# Nanobody variants against the Clp protease proteolytic subunit

The target was the ATP-dependent Clp protease proteolytic subunit.

Target sequence: MTTNTISIPYVLERSSEGERSYDLASRMMQDRIIMIDHQFDEAMAHVVKMQLMYLDARSNNPISIYISSPGGSVHDGLGIRDVIGNCRSPIKTIVMGYAASMGCYLQSVCGTSGQRLAGQNAYIMAHQVSSGTKGLVTDQEIALNHTKSLNKLLTSQIAAAVGVTHEQFLFDCDRDLWLNAEEALNYGELGFIDGILVGERNDKGQYKVKRRGGSFDWV

Starting nanobody, numbered sequentially along the chain: EVQLVESGGGLVQPGGSLRLSCAASRFLSDSFKLYWVRQAPGKGLEWVSEINLLGGFTKYPDSVKGRFTISRDNAKNTLYLQMNSLRPEDTAVYYCAARFLPTLSEAGVAGKYYRGQGTLVTVSS

Structure prediction before any mutation:
């Protein structure tokens, strides 16, 4: 029998009104933290969209989305993007690990300006949309045209988010474009990220962030 | 193409108020995300305010929340930043910026960003 499944631990929290038990993921949502640490599929997108709607309805304080993902389904990712677009809350996108493909898209396009962050050892990977086609030749042509439209949409949105021309971005990601945190910070006029978390916290619980040009501030 | 021109910067005393304006050269559709950033001397760009075009959802970092208000007048193609209770650390060049993020229904148009030349705000006694 394999033990590849990791159980989510429960935590007990005591207050003046009693003791409550939460699974850890639910407890982290009380701090407005959402984890995207799987490939993009229908199940992941379903949960993340509900989490976003729930948190945004409760307050307009920042929502933190931690990302470590290879990407996945384009349409599921676009669904999350649309929900984020309707949020009043600032959205911090924080890469811990890597953000590839649609993970890169979510990181760079969906984060609130100034709040697209990454760990020191994080990687960003951008590439163009890939797909396979099957079926009748006519069906394959329809699927290819849709893929081309999605590729143009996604790459143009990323180019705008990072501050390069669409043509320059297409040239740079003709093959897989892997960037470490420093490279991602300095790519284009705006970057894939706005800052790098450097592992310090102040008395207010804010994290120290390295910005383009080498300055530091607290978020 | 879109040109953005900021105005309204100047010298103001701590605790004072100032209103920045950003005139756009044409109407900006709901597919634009508009925002203000600032750059203090010797520092990088800091996000100050953002407005989502789908009904004017506004977002602020904690450093300015409650003191700054972003707004938009679509009839005048103008973005505003009302800055109240100004502090010396608010001294910076303020830029307005726009990102065009096309939807699938706009697939024939590439995304693009635009930034103005900036306007200086100095907060000092």
């Amino acid at each position: 029998m394999t033990t590849n499944t990791i159980s989510i631990p429960y935590v007990l929290e005591r207050s003046s009104e009693g003791e409550r038990s939460y699974d850890l993921a639910s407890r982290m949502m009380q701090d407005r933290i959402i984890m995207i640490d799987h490939q993009f599929d229908e199940a992941m997108a379903h949960v993340v969209k509900m989490q976003l709607m729930y948190l945004d309805a409760r307050s307009n304080n920042p929502i933190s989305i931690y990302i470590s993902s290879p990407g996945g389904s384009v349409h599921d990712g676009l669904g999350i993007r649309d929900v984020i677009g309707n949020c009043r809350s600032p959205i911090k996108t924080i890469v811990m690990g890597y953000a590839a493909s649609m993970g890169c898209y979510l990181q760079s396009v969906c984060g609130t300006s100034g709040q697209r962050l990454a760990g020191q050892n994080a990687y960003i990977m951008a590439h163009q949309v890939s797909s396979g086609t099957k079926g009748l030749v006519t069906d394959q042509e329809i699927a290819l045209n849709h893929t081309k439209s999605l590729n143009k949409l996604l790459t143009s949105q990323i180019a705008a988010a990072v501050g390069v021309t669409h043509e320059q971005f297409l040239f740079d990601c003709d093959r897989d474009l892997w960037l470490n945190a420093e490279e991602a910070l300095n790519y284009g006029e705006l970057g894939f990220i706005d800052g790098i978390l450097v592992g310090e916290r102040n008395d207010k619980g804010q994290y120290k962030v390295k910005r383009r040009g080498g300055s530091f501030d607290w978020v | 193409e879109v040109q953005l021109v900021e105005s309204g910067g100047g010298l103001v005393q701590p605790g004072g108020s100032l209103r920045l304006s950003c005139a756009a050269s044409r109407f900006l559709s709901d597919s634009f995300k508009l925002y203000w950033v600032r750059q203090a001397p010797g520092k990088g760009l800091e996000w100050v305010s953002e407005i989502n075009l789908l009904g004017g959802f506004t977002k602020y970092p904690d450093s300015v929340k409650g003191r700054f208000t972003i707004s938009r007048d679509n009839a005048k193609n103008t973005l505003y930043l009302q800055m109240n209770s100004l502090r010396p650390e608010d001294t910076a060049v303020y830029y307005c910026a726009a990102r065009f993020l096309p939807t699938l229904s706009e697939a024939g148009v590439a995304g693009k960003y635009y930034r103005g030349q900036g306007t200086l705000v100095t907060v000092s006694s």

All structures and binding outcomes here are computed predictions, not measurements.

Step 1. Introduced into the starting design, the first baseline, G111->E + Y113->T produced a large loss in predicted binding. In the binder's CDR3, the G111 backbone had hydrogen-bonded to target S156, while Y113 had lain against target G163, E189 and L190 and hydrogen-bonded to E189. The variant could not be placed reliably. Threonine probably lacked tyrosine's reach, and glutamate may have crowded the glycine site, but the two effects could not be separated.

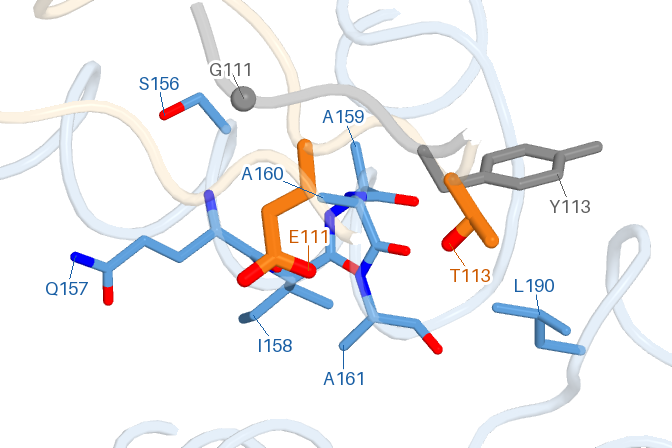
G111->E + Y113->T laid onto the baseline pose near target S156, A160 and L190, with old side chains gray, new ones orange and target residues blue. In every panel, a dashed line is a polar contact in that particular model; the description keeps to bonds found in a majority of the models.

Step 2. The F100->D + A110->E mutant frankly looked like a major setback in the prediction. In CDR3, F100 had only grazed target A160, and A110 had rested against target H166. These modest contacts did not explain why no dependable complex emerged. The phenylalanine may have supported the loop's own shape, which a small, charged aspartate would do poorly.

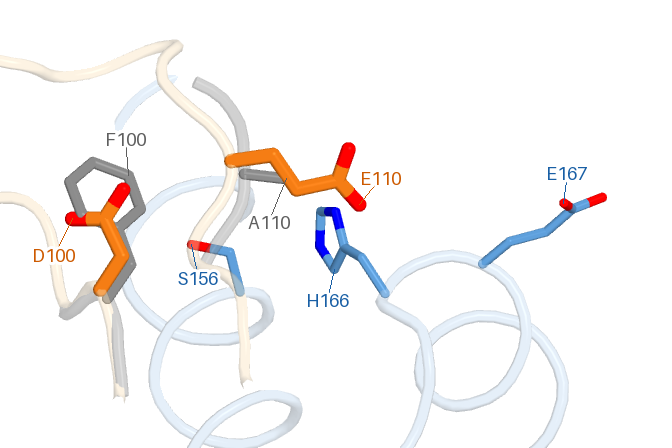
F100->D + A110->E, shown with target S156, H166 and E167.

Step 3. Given F57->V + A110->E, the binder was expected to bind the target worse. The CDR2 ring of F57 had lain along target N86 and R88, a surface that valine would cover less fully. A110->E had now appeared in both this loss and the previous one, hinting that glutamate fitted poorly beside target H166. With paired swaps and an uncertain pose, that remained a suspicion.

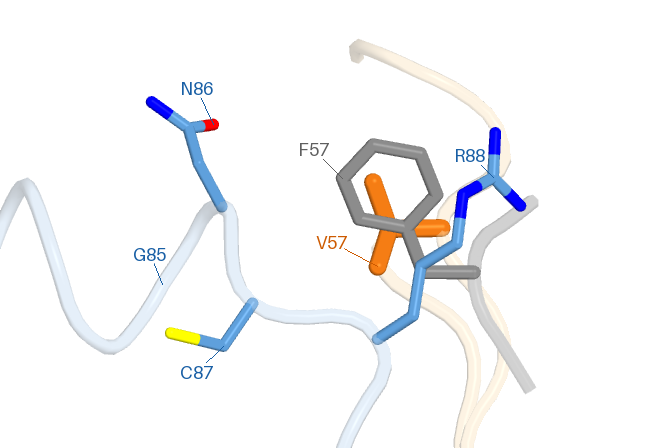
F57->V beside target G85, N86, C87 and R88.

Step 4. Checked in silico, Y35->N + L104->I looked like a severe downgrade. Binder Y35 in CDR1 had touched target S113, and L104 in CDR3 had met L153 on a target helix. Isoleucine is as hydrophobic as leucine but branches closer to the backbone, so even this mild swap could have disturbed packing. No trustworthy pose was available to show which swap mattered, and the starting design remained the baseline.

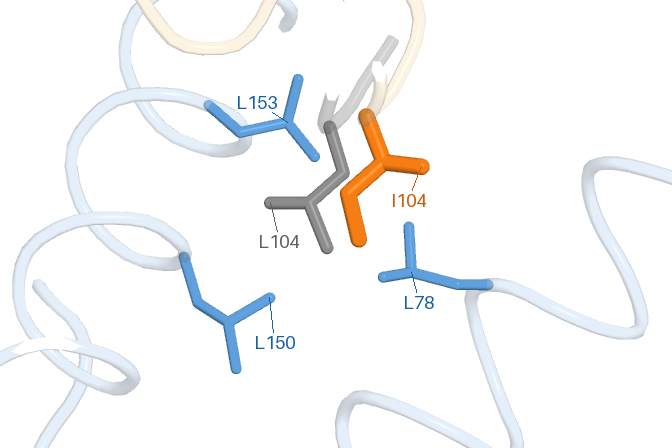
L104->I among target L78, L150 and L153.

Step 5. Placed in the baseline, T103->F + Y113->K caused a steep drop in computed binding. Binder T103 in CDR3 had only brushed target L153, and the bulky replacement could not be assessed because the variant's position was unresolved. Lysine might in principle have paired with target E189, but it lacks tyrosine's flat packing surface. Together with step 1, this suggested that the ring at binder position 113 was worth keeping.

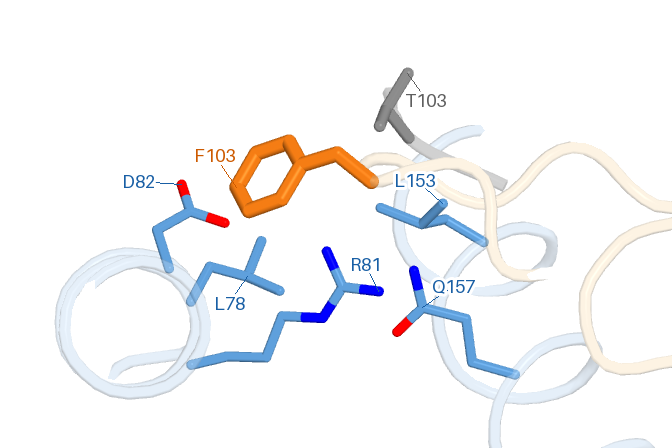
T103->F laid onto the baseline pose near target L78, R81, L153 and Q157.

Step 6. The G55->N + R99->I mutant honestly looked like a large improvement in predicted binding. In CDR2, G55 had made no lasting contact, whereas N55 hydrogen-bonded to the backbone of target G85. In CDR3, R99 had touched target A161 while holding its positive charge near target R116; I99 removed that charge and settled against target A160. Relief of repulsion and the added bond probably outweighed the lost packing between binder A110 and target H166. Both swaps entered the baseline.

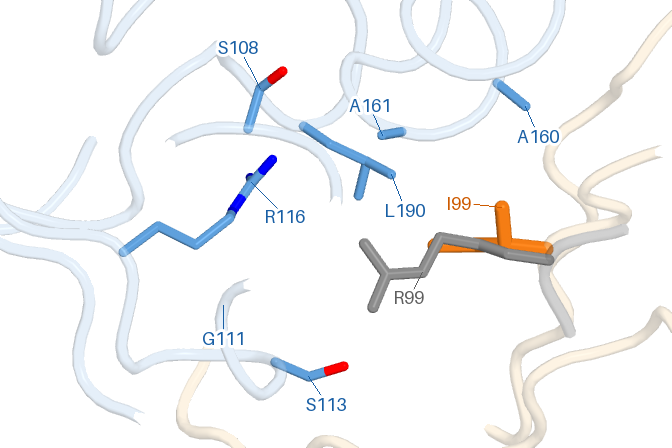
R99->I with target R116, A160, A161 and L190.

Step 7. With N52->S + F100->D, the binder was predicted to hold the target far more weakly. Binder N52 in CDR2 had hydrogen-bonded to the backbone of target G85, and the shorter serine may have been unable to reach it. The model offered no credible pose to confirm this. F100->D had also been part of the large loss in step 2, so it was an equally plausible cause.

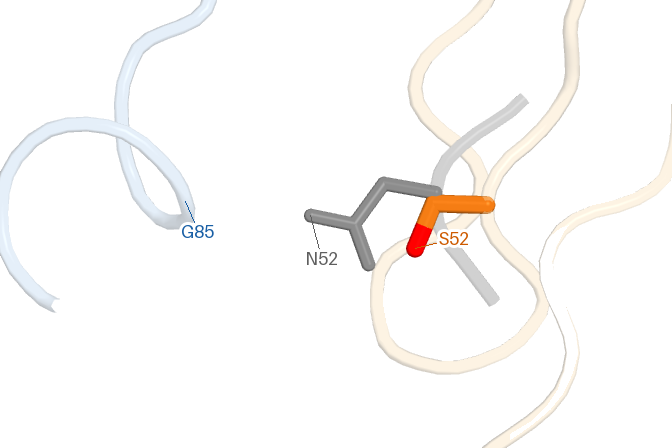
N52->S next to target G85.

Step 8. Evaluated in silico, S31->G + N55->G came out as a substantial downgrade. Restoring glycine at binder position 55 removed the side chain that had bonded to target G85, while S31 in CDR1 had no consistent contact to lose. The variant had no reliable placement. Since the starting design had docked with G55, the missing bond seemed an incomplete explanation, and extra loop flexibility may have contributed.

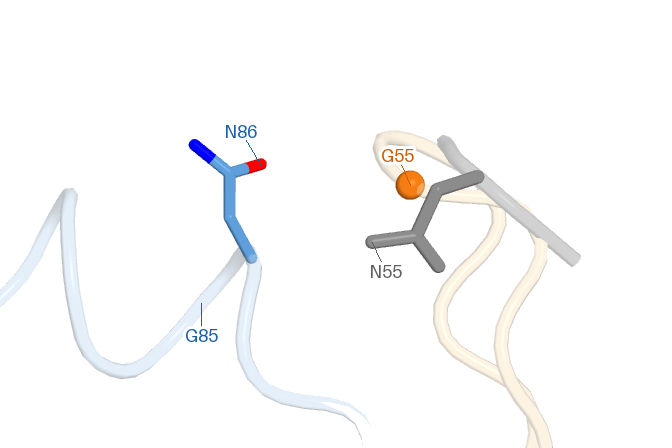
N55->G near target G85 and N86.

Step 9. Introduced into the baseline, N55->R + A110->D produced a gain in modelled binding. Binder position 55 exchanged its bond to the target G85 backbone for one to target N86. Where A110 had only skimmed target S156 and H166, D110 pressed against H166 and hydrogen-bonded to it, and binder L101 gained contact with target V109. Aspartate offers a short hydrogen-bond acceptor to histidine, so negative charge alone was unlikely to explain the earlier A110->E losses. Both swaps were carried forward.

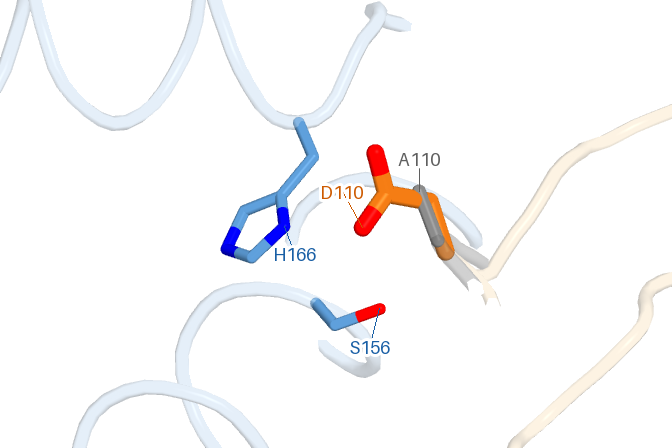
A110->D with target S156 and H166.

Step 10. In all honesty, the K33->H + L104->M mutant looked like a move backward in the model. Binder K33 in CDR1 had lightly touched target V109, G111 and S113, whereas H33 only grazed target R81. M104 kept the contact with target L153 and extended to S149. Elsewhere, binder E50 lost a hydrogen bond to target S113, and binder L101 lost its packing with target V109. Methionine's longer reach apparently did not make up for these changes.

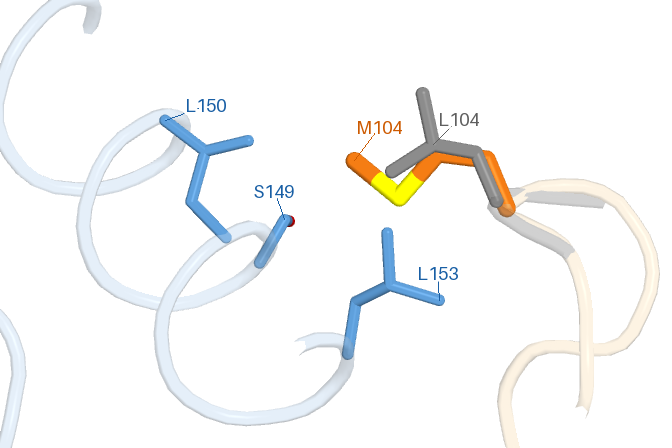
L104->M beside target S149, L150 and L153.

Step 11. Once given Y35->G + K59->R, the binder was expected to bind the target better. In CDR2, K59 had leaned on target S89 and P90. R59 hydrogen-bonded to the backbone of target C87, R88 and S89 and contacted P90 and T112, a natural role for arginine's broad, donor-rich tip. G35 gave up the contact with target S113, so that tyrosine was dispensable here. Binder D62 also gained a bond to target Q206, although binder G44 lost one to target S215 and binder E46 approached the like-charged target D217. This variant became the baseline.

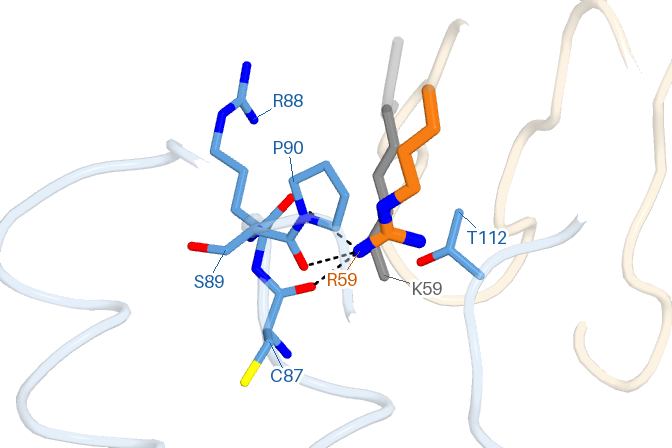
K59->R with target C87, R88, S89, P90 and T112.

Step 12. Checked computationally, E50->L + F57->Q looked like a drastic downgrade. Binder E50 in CDR2 had hydrogen-bonded to both the backbone and the side chain of target S113, which leucine's hydrocarbon side chain cannot do. F57 had covered target C87 and R88. Losing the polar anchor was a likely cause, but without a dependable pose the glutamine could not be ruled out.

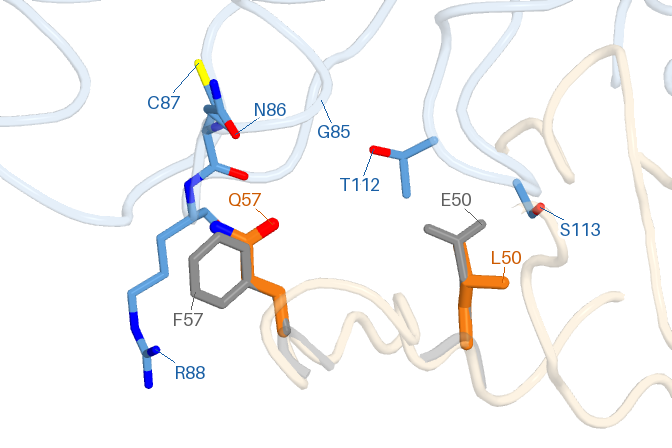
E50->L + F57->Q laid onto the baseline pose near target C87, R88, T112 and S113.

Step 13. Added to the baseline, F57->N + R59->H brought a gain in predicted binding. N57 stayed against target R88 and added a hydrogen bond to its backbone, which a phenylalanine ring could not supply. H59 gave up arginine's backbone bonds but kept contact with target P90 and T112 and bonded to Q115. Binder K33 gained a bond to the target G111 backbone, and the binder L45 backbone gained one to target R212. Some contacts disappeared, including the bond from binder A107 to target K152. The compact polar pair seemed to suit these target loops, and both swaps were kept.

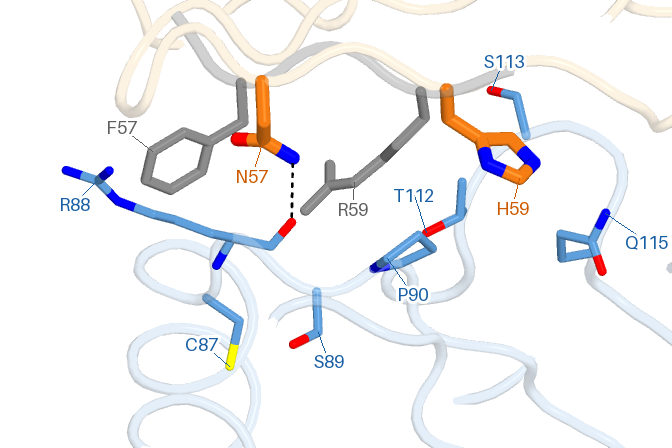
F57->N + R59->H with target R88, P90, T112 and Q115.

Step 14. Frankly, the P102->M + Y113->F mutant looked far worse in the prediction. In CDR3, P102 had contacted target L153 and Q157, with a backbone hydrogen bond to Q157; M102 lay against target K152, L153 and S156 without that bond. F113 retained much of tyrosine's packing but lacked the hydroxyl that had bonded to target E189. Binder framework residues L45 and W47 also lost contacts. The missing bonds, the loss of proline's rigidity, or both could have been responsible.

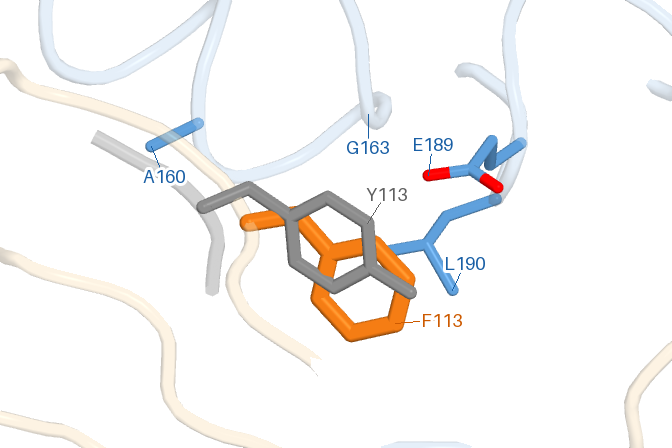
Y113->F among target A160, G163, E189 and L190.

Step 15. Given N57->F + G111->A, the binder was predicted to bind less well. F57 returned to target C87 and R88 without asparagine's hydrogen bond. A111 preserved the backbone bond to target S156 and added packing against S156 and Q157. However, binder K33 lost its bond to target G111, and binder L54 and R55 lost packing with target N86 and R88, respectively. The added methyl group may have nudged the binder out of position.

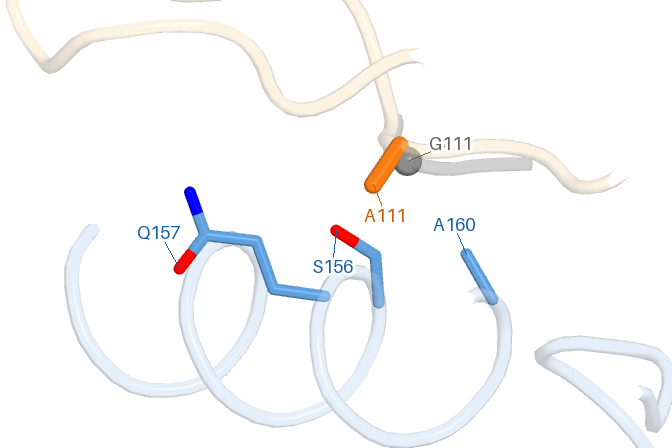
G111->A beside target S156, Q157 and A160.

Step 16. Checked in silico, R55->N + N57->F looked like a wash. Binder R55 had bonded to the backbone of target N86 and lain against N86 and the like-charged R88; N55 bonded to the target C87 backbone instead. F57 still touched target R88 but made no hydrogen bond. Reduced repulsion may have balanced the lost contacts, and the baseline was retained. Because N57->F was tolerated here, G111->A became the likelier cause of the loss in step 15, though it was never tested alone.

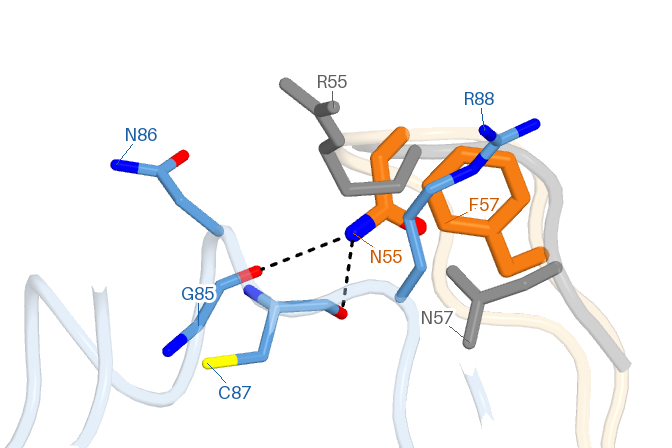
R55->N + N57->F along target G85, N86, C87 and R88.

The best design in the series came from step 13 and carried Y35->G + G55->R + F57->N + K59->H + R99->I + A110->D. It ranked far above the start in predicted binding, and its interface was modelled with confidence.

Final sequence: EVQLVESGGGLVQPGGSLRLSCAASRFLSDSFKLGWVRQAPGKGLEWVSEINLLRGNTHYPDSVKGRFTISRDNAKNTLYLQMNSLRPEDTAVYYCAAIFLPTLSEAGVDGKYYRGQGTLVTVSS

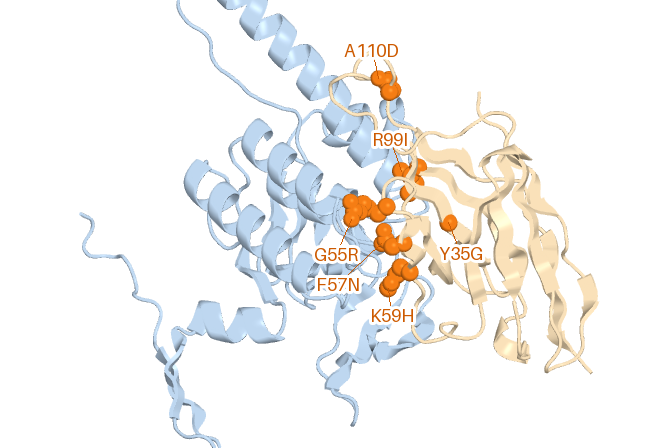
The whole final complex, with the target pale blue, the binder pale orange and side chains that differ from the start as orange spheres.

Against the target's loops and the adjoining helix end, the predictions favored polar binder side chains able to form hydrogen bonds, often to exposed backbone. Binder E50 served target S113, N57 served target R88, and H59 served target Q115. Arginine or asparagine was workable at binder position 55, and the N55 and F57 pairing did about as well as R55 with N57.

Along the target's helices, the predictions favored a largely hydrophobic CDR3: I99 against target A160 and A161, and L101, P102 and L104 across target V109, L153 and Q157. Polar contacts bordered this patch, with binder D110 reaching target K152 and H166, the binder G111 backbone meeting target S156, and binder Y113 and R115 engaging target E189. Binder framework residues L45 and W47 added packing.

The predictions argued against a positive charge at binder position 99, a hydrophobic residue at 50, aspartate at 100, and replacing P102, G111 or Y113. Since every swap came with a partner, these preferences are inferences from combinations.